Designing a minibinder against a bacterial ester cyclase

The site on this bacterial ester cyclase posed a mixed chemical problem. Leucine and valine side chains offered greasy surface to bury, but much of the site was loop, with backbone groups and hydroxyls that need new hydrogen-bond partners once water is pushed aside. A binder had to accommodate both. All structures and binding outcomes here were computed, not measured.

Target sequence: MSEANKTIVRRFYAEVMNQGNVSVLDEIMAPDFRDHGETLFGSPQGREALKQGVTGARSLLSNLNVQLHDVIADGELVGVRGTMRCTHQGEFLGVAPSGNELTWNGVALFRVVDGKITERWFNSDSLSIVQQLGLVSPSGV

Starting 64-residue minibinder: MKLYLRVELFGKDKDGKDFVVIEEFPVEEPSSKDIVEIFRKVYEEAKKENASKLYRLNIFTEWR

Predicted complex (target, then binder):
């Protein structure tokens, strides 16, 4: 059960996020998926909205890759710690494409019920992201 | 229930005292425009706090 739930979450990152294969969400995600937490990248509510969100994000942030460092599970819950990397190729958060590599860390907690992701609580290093985009000065002010 | 977009920006002023600037408004689904607008608003407010350092940014949605 816990290993199967970890596998579902690993597929989310490997196939959906890292490869853009959003049709996999029909297999691994509940239609009424709820996204909570940090929303710098948007917080699409529902499976179909998440497909659009992933496709949109990948069009602005090329070579998007989430490297998972830790994956743990207890019952319905799967926790992950990872590092995201991408190239700033499109207008993102109102910032014209820079061509720069962006990298930041994040954590997420997923609920998996009957082989489907139903909820996510996601947080990332939002201050680092906006600093790398030049929305604030590197010194903070 | 309504979905709110909320931003909390934490910093220290020039005297080394902590502050937080918080903004929020209801949304159907946050867009990139909503995120940029709310972030810019808290950043301008942080400048009014005489910010010398920013050290945390939370930006999230919440059902109420």
């Amino acid at each position: 059960m816990s290993e199967a739930n970890k596998t579902i979450v690993r597929r989310f990152y490997a196939e959906v996020m890292n490869q853009g294969n959003v049709s996999v969400l029909d297999e691994i995600m509940a239609p009424d998926f709820r996204d909570h937490g940090e929303t710098l990248f948007g917080s699409p509510q529902g499976r179909e909205a998440l497909k659009q969100g992933v496709t949109g994000a990948r069009s602005l942030l090329s070579n998007l890759n989430v490297q998972l460092h830790d994956v743990i599970a207890d019952g319905e819950l799967v926790g992950v710690r990872g590092t995201m990397r991408c190239t700033h190729q499109g207008e993102f958060l109102g910032v014209a494409p820079s061509g720069n590599e962006l990298t930041w860390n994040g954590v997420a907690l997923f609920r998996v019920v009957d082989g489907k992701i139903t909820e996510r609580w996601f947080n990332s290093d939002s201050l680092s992201i906006v600093q790398q985009l030049g929305l604030v000065s590197p010194s903070g002010v | 229930m309504k979905l709110y977009l909320r931003v909390e920006l934490f910093g220290k002023d020039k005297d080394g005292k902590d502050f937080v600037v918080i903004e929020e408004f209801p949304v159907e689904e946050p867009s990139s425009k909503d995120i940029v607008e709310i972030f810019r608003k808290v950043y301008e407010e942080a400048k009014k706090e005489n910010a010398s350092k920013l050290y945390r940014l939370n930006i999230f949605t919440e059902w109420r």

In the starting model, the binder's third strand paired with the target loop at Gly37 and Thr39, while its helix lay against target Leu40, Leu93, Val130, Leu135 and Val136. Each variant was built on and compared with the best design so far, which I call the template.

For the I35Q+F39I variant, we'd expect stronger binding than the starting design's. Both changes lay in the binder helix. Ile35 had rested on target Leu40 and Leu93, whereas Gln35 hydrogen-bonded to target Thr39 and to the backbone of Thr39 and Leu40. Binder Phe39 had covered target Val130, Leu135 and Val136, but the smaller Ile39 only grazed the surface. The amide's polar bonds plausibly outweighed the lost packing, though neither change was tested alone. This became the template.

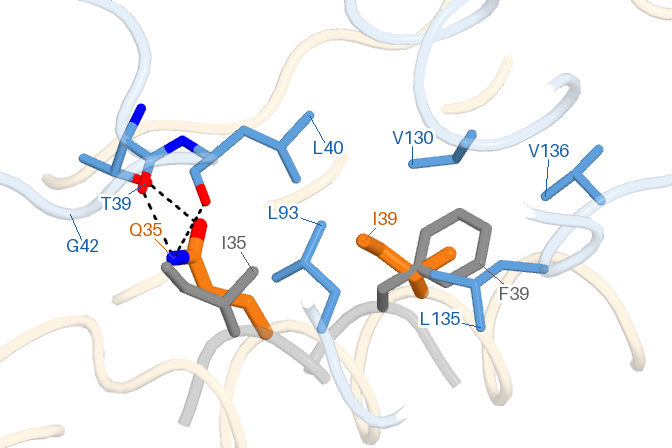
I35Q+F39I near target Thr39, Leu40, Leu93 and Val130, with old side chains gray, new ones orange and target residues blue. The close-ups each come from a single predicted structure, whose polar contacts are dashed; some don't hold up in repeat predictions, and the text doesn't count them.

R56S+F60V was predicted to weaken binding. Both binder strand positions were peripheral before and after, with 56 near target Leu127 and 60 near Thr39. However, binder Gln35 lost its packing and side-chain hydrogen bond with target Thr39, so trimming the strand may have unsettled the interface indirectly. The template stayed.

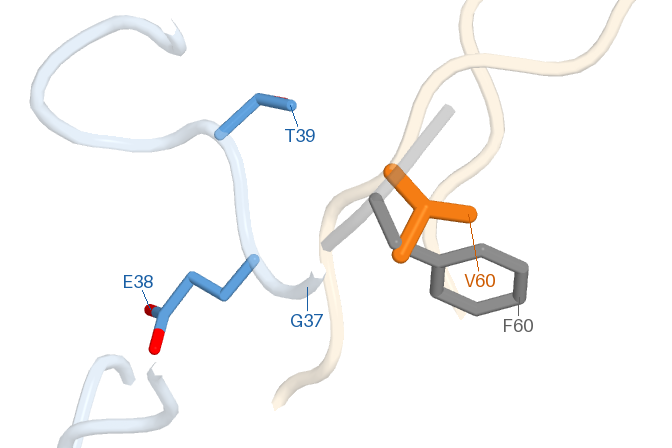
F60V beside target Gly37, Glu38 and Thr39.

Checked in silico, Y43F+F60M looked like a downgrade and was dropped. Tyr43, on the binder helix, had hydrogen-bonded to the backbone of target Ser137. Phe43 still met target Val136 and reached Leu127 and Gly140, but had no hydroxyl to make that bond. This loss is a reasonable suspect, although binder Met60, as marginal a contact as the phenylalanine it replaced, may have contributed.

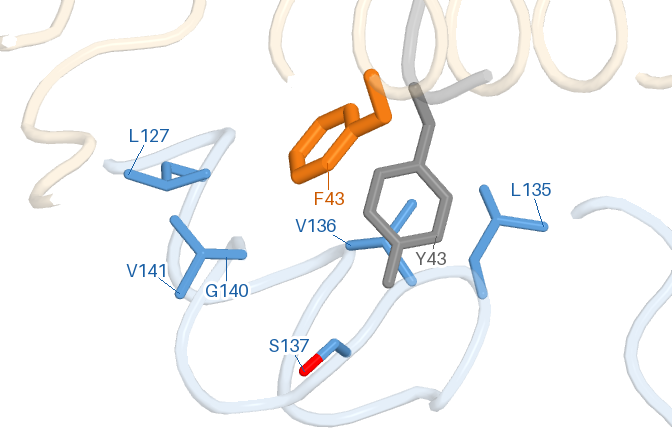
Y43F among target Leu127, Val136, Ser137 and Gly140.

What Y43E+A51P produced in the model was essentially unaltered binding. Binder Glu43 kept the contact with target Val136 and the bond to the Ser137 backbone, and also bonded to the serine's side chain. In a binder loop, Pro51 loosened the contact Ala51 had made with target Val141. The effects may have cancelled, but an aromatic ring at 43 appeared dispensable here. The template was unchanged.

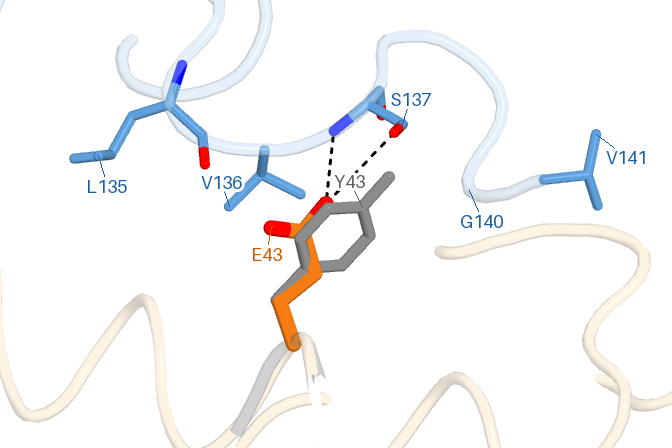
Y43E near target Val136, Ser137 and Val141.

With R40K+K53L, the expected binding was stronger than the template's. On the binder helix, Lys40 kept arginine's charge and its glancing approach to target Leu135. On the strand, Leu53 removed a charge and, like the lysine before it, only skimmed target Ser139, now along with Gly140. These contacts did not explain the gain. Both changes were carried forward.

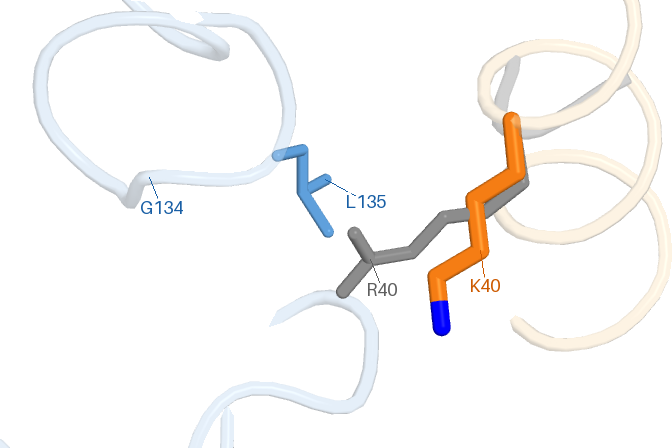
R40K beside target Gly134 and Leu135.

On the prediction, Y43V+L54I would make binding weaker. Binder Ile54 settled against target Leu127 and Gly140, where leucine had made only faint contacts. Binder Val43, though, gave up tyrosine's packing on target Val136 and Ser137 and its bond to the Ser137 backbone. A short, nonpolar side chain probably could not serve that loop. Neither change was kept.

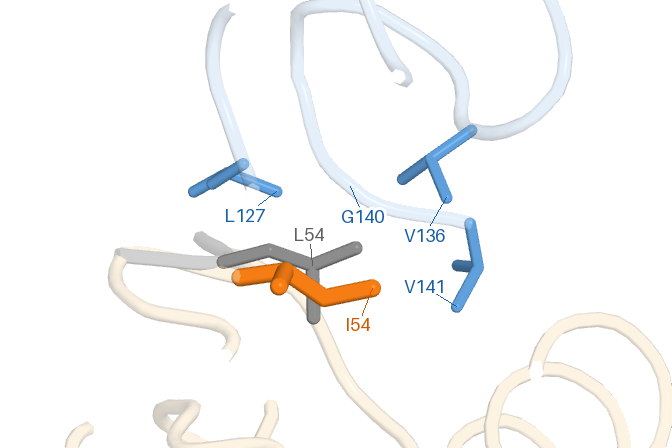
L54I among target Leu127, Val136, Gly140 and Val141.

G11A+I59V came out of the calculation as an upgrade. Binder position 11, in the first strand, had no lasting target contact either way. Binder Val59 kept the backbone pairing with target Thr39 but lost isoleucine's contact with Leu40. Meanwhile binder Leu54 gained packing on target Leu127, and binder Leu57 on target Val130. The strand may have seated better, though the credit cannot be divided. This became the template.

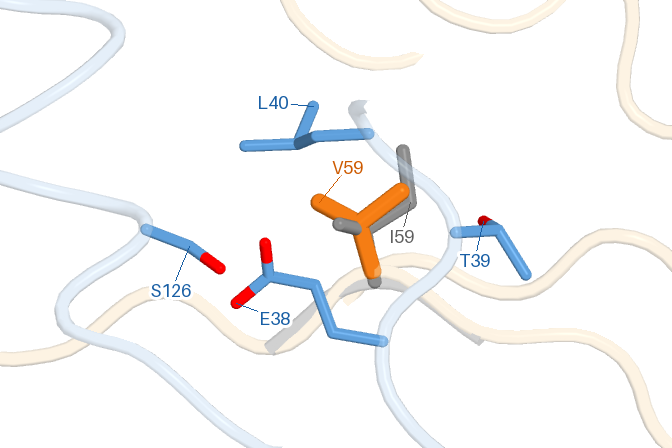
I59V near target Glu38, Thr39, Leu40 and Ser126.

P30L+F60L produced far weaker predicted binding and was discarded. In the binder loop, Leu30 kept proline's contacts with target Thr39 and Ser43 and added Gly42, while position 60 stayed at the fringe. Binder Gln35 shifted its packing from target Thr39 to Leu40. Losing proline's rigidity might have mattered, but these modest shifts hardly accounted for so large a drop.

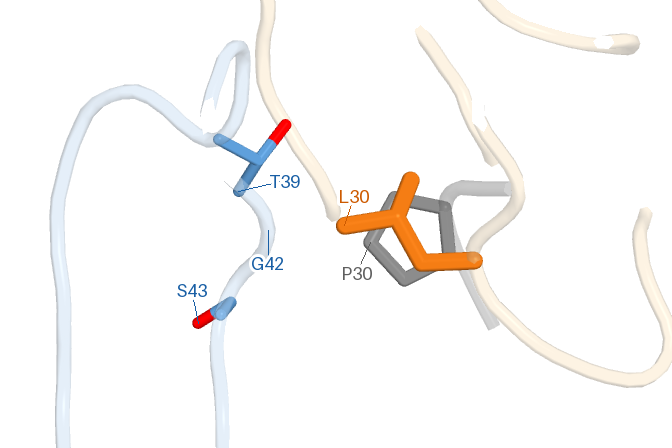
P30L beside target Thr39, Gly42 and Ser43.

For K41E+L54M, we'd expect binding far weaker than the template's. The charge reversal at binder helix position 41 made no steady target contact. Binder Leu54 had nestled against target Leu127 and Val141, whereas Met54 merely brushed Leu127 and Ser139. Binder Lys47 and Ala51 also lost hold of target Val141. Flexible methionine perhaps supported the target's tail less well than branched leucine. The template stood.

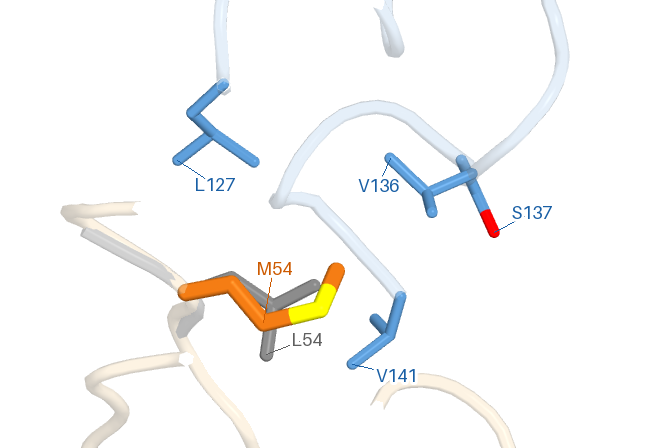
L54M near target Leu127, Val136, Ser137 and Val141.

S31T+L54M was predicted to make binding much weaker. Binder loop position 31 stayed off the target with either residue. Met54 traded leucine's contacts for target Gly140, and binder Lys47 and Ala51 again let go of target Val141. New helix contacts with target Leu135 did not compensate. Similar losses with different partner changes pointed toward methionine as the cause, and the variant was set aside.

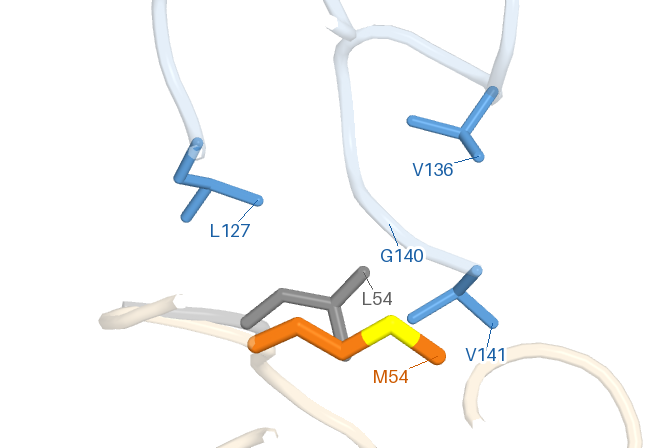
L54M near target Leu127, Gly140 and Val141.

Modelled together, L5M+L57F looked like a severe downgrade and were not kept. In the template, binder Leu5 had just reached target Thr39 from the first strand, and binder Leu57 had sat against the target helix at Ser126, Leu127 and Val130. The variant could not be placed reliably on the target, so there were no new contacts to interpret.

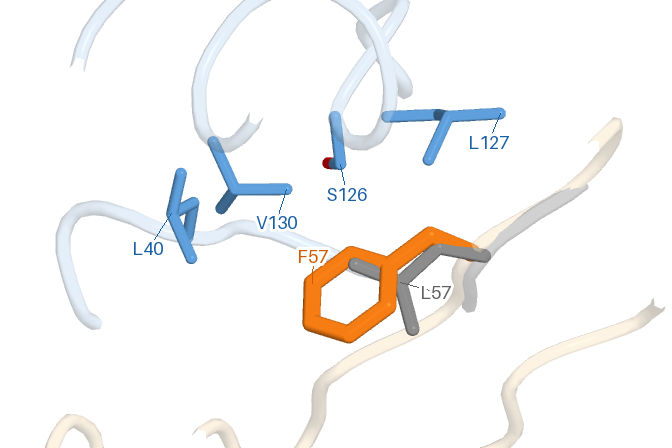
L57F with target Leu40, Ser126, Leu127 and Val130.

What P30V+Y55F gave was about the same computed binding, so the template stayed. Binder Val30 touched target Thr39 and Ser43 just as proline had, and binder position 55 remained at the edge of target Leu127 with or without its hydroxyl. Proline itself therefore seemed unnecessary at 30, where another compact side chain could apparently do the job.

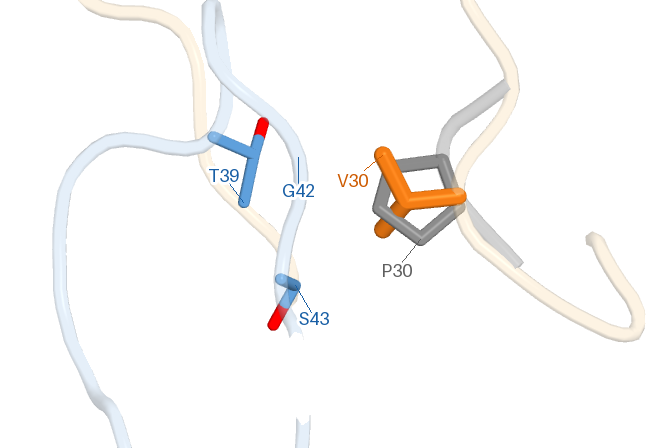
P30V beside target Thr39, Gly42 and Ser43.

For Q35L+V59I, expected binding fell far below the template's. Binder Leu35 lay against target Leu40 and could not make glutamine's hydrogen bonds to Thr39. Binder Ile59 also met Leu40, and the backbone pairing valine had made with Thr39 disappeared. Since isoleucine at 59 had supported that pairing in earlier templates, the missing amide seemed the likelier culprit. Both changes were dropped.

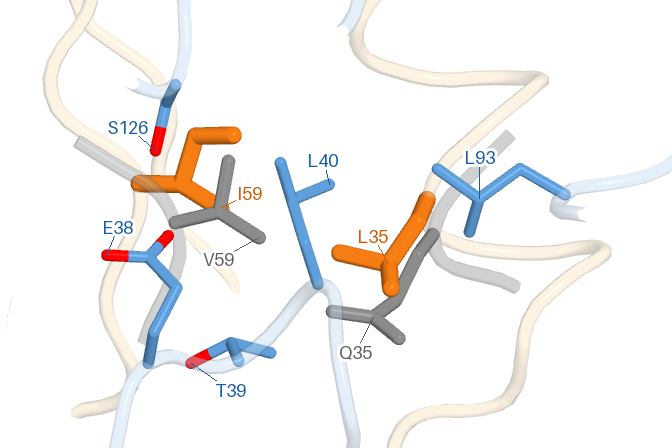
Q35L+V59I around target Glu38, Thr39, Leu40 and Leu93.

By the prediction, V36Y+F60M would weaken binding greatly. On the binder helix, Tyr36 contacted target Leu93 and Leu135, as valine had, and Met60 remained peripheral. Binder Pro30 and Gln35 both lost their packing on target Thr39. The bulky ring may have displaced the helix, although F60M had also appeared in an earlier losing variant. The template was retained.

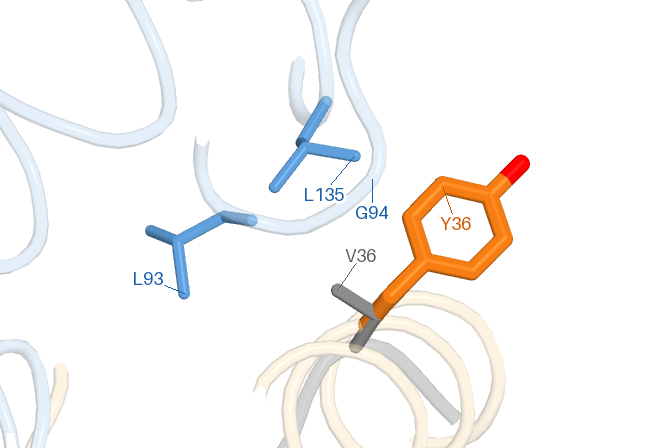
V36Y beside target Leu93, Gly94 and Leu135.

In silico, L54F+L57S looked like a major downgrade and went no further. The binder leucines had together covered target Ser126, Leu127, Val130 and Val141, and the variant yielded no trustworthy bound arrangement. Putting a large ring and a small polar group on that mostly greasy patch could have spoiled the fit, but that is an inference from chemistry alone.

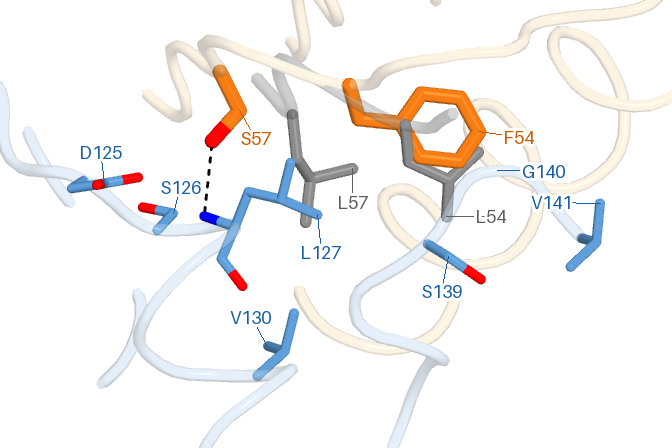
L54F+L57S with target Ser126, Leu127, Val130 and Val141.

L53I+L57F produced much weaker modelled binding and was rejected. Binder Ile53 lost only leucine's fleeting contact with target Val141. Binder Phe57 met target Ser126, Leu127 and Val130, the same partners as leucine. The contacts alone did not explain the drop, though a flat, rigid ring may fit that helix surface poorly.

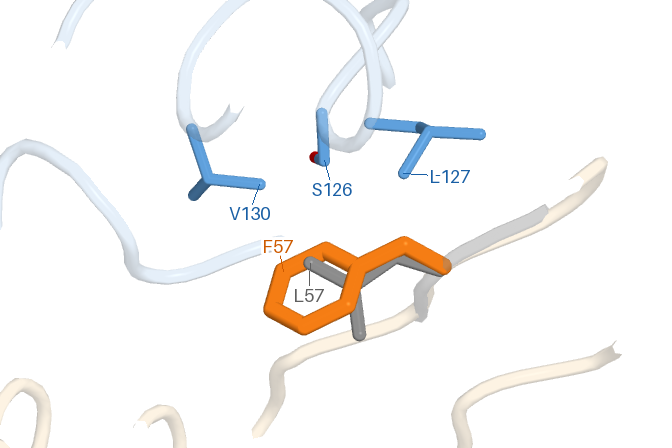
L57F against target Ser126, Leu127 and Val130.

For R56W+L57F, we'd again expect far weaker binding than the template's. Binder Trp56, like arginine, scarcely reached target Leu127, and Phe57 once more kept leucine's partners. Phenylalanine at 57 had now fared badly alongside three different changes, which suggested that the patch was sensitive to shape as well as hydrophobicity. The template held.

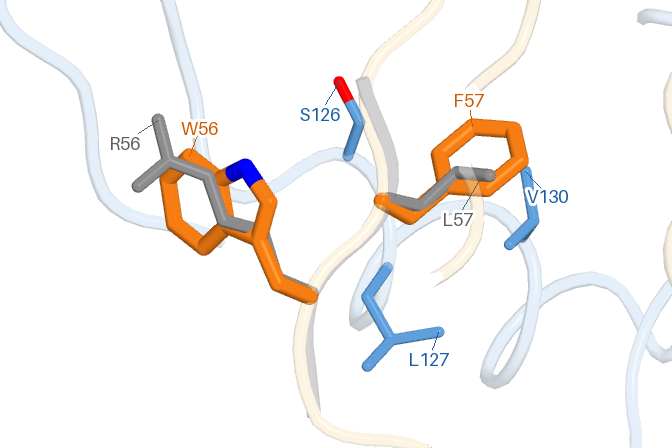
R56W+L57F near target Ser126, Leu127 and Val130.

Q35I+Y43D was predicted to make binding far weaker and was not adopted. Binder Ile35 returned to target Leu40, abandoning the hydrogen bonds to Thr39. Binder Asp43 kept tyrosine's partners and added a bond to the target Ser137 side chain, yet binder Lys47, Ala51 and Leu54 all lost target Val141. The result fitted a preference for glutamine at 35, though the disturbed tail may also have cost something.

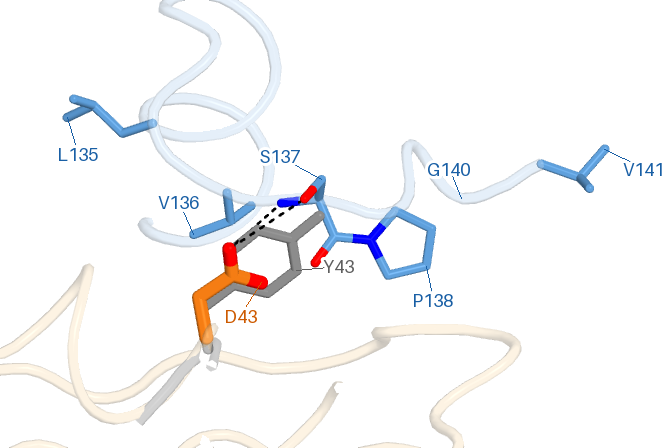
Y43D among target Val136, Ser137, Pro138 and Val141.

Checked computationally, E23R+I38L looked like an upgrade. Neither binder position, 23 in the second strand or 38 in the helix, held a steady target contact before or after. Binder Leu54 gained target Gly140, while binder Ala51 lost target Val141. An effect on the binder's own packing or charge was possible, but the contacts gave no clear explanation. Both changes were kept.

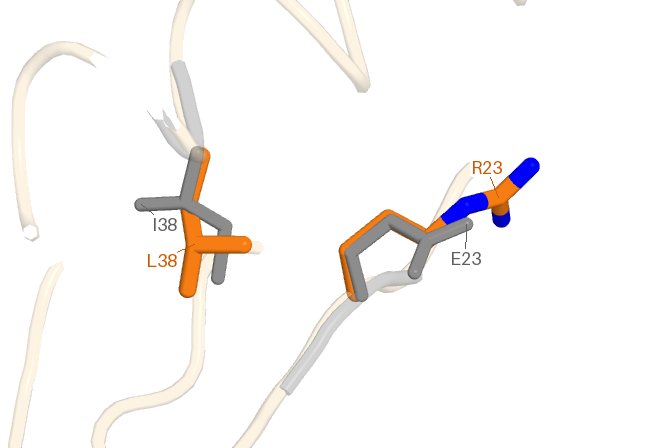
E23R+I38L on the binder, with no target residue close enough to show.

The best design overall was that variant, carrying G11A+E23R+I35Q+I38L+F39I+R40K+K53L+I59V. Its predicted binding was far stronger than the starting design's, and its interface was modelled with confidence.

Final sequence: MKLYLRVELFAKDKDGKDFVVIREFPVEEPSSKDQVELIKKVYEEAKKENASLLYRLNVFTEWR

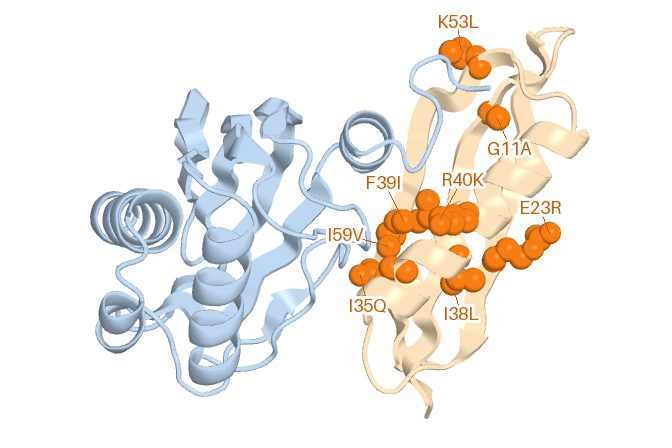
The whole final complex, with the target pale blue, the binder pale orange and side chains that differ from the start as orange spheres.

Because the changes came in pairs, the lessons for single positions are inferences. Around target Thr39, the predictions favored polar recognition, with glutamine at binder position 35 and backbone pairing from binder Val59. Binder Thr61 and a compact proline or valine at 30 supplied packing on the same loop. At target Ser137, they favored a side chain at binder position 43 that could reach the backbone and hydrogen-bond to it. Tyrosine served, and glutamate held level in its pairing, but the aspartate variant showed that this bond alone was no guarantee.

On the greasy surfaces, the predictions favored moderately sized, branched aliphatic residues: binder Leu57 against target Ser126, Leu127 and Val130, binder Leu54 between target Leu127 and the tail, and binder Val36 against target Leu93 and Leu135. They argued most consistently against phenylalanine at 57, methionine at 54 and a hydrophobic replacement for Gln35, with thinner evidence against tyrosine at 36 and nonpolar residues at 43. Every variant that replaced binder Phe60 also lost ground despite its slight contact, while some gains came from positions that hardly met the target, so residues outside the main contacts should not be assumed neutral.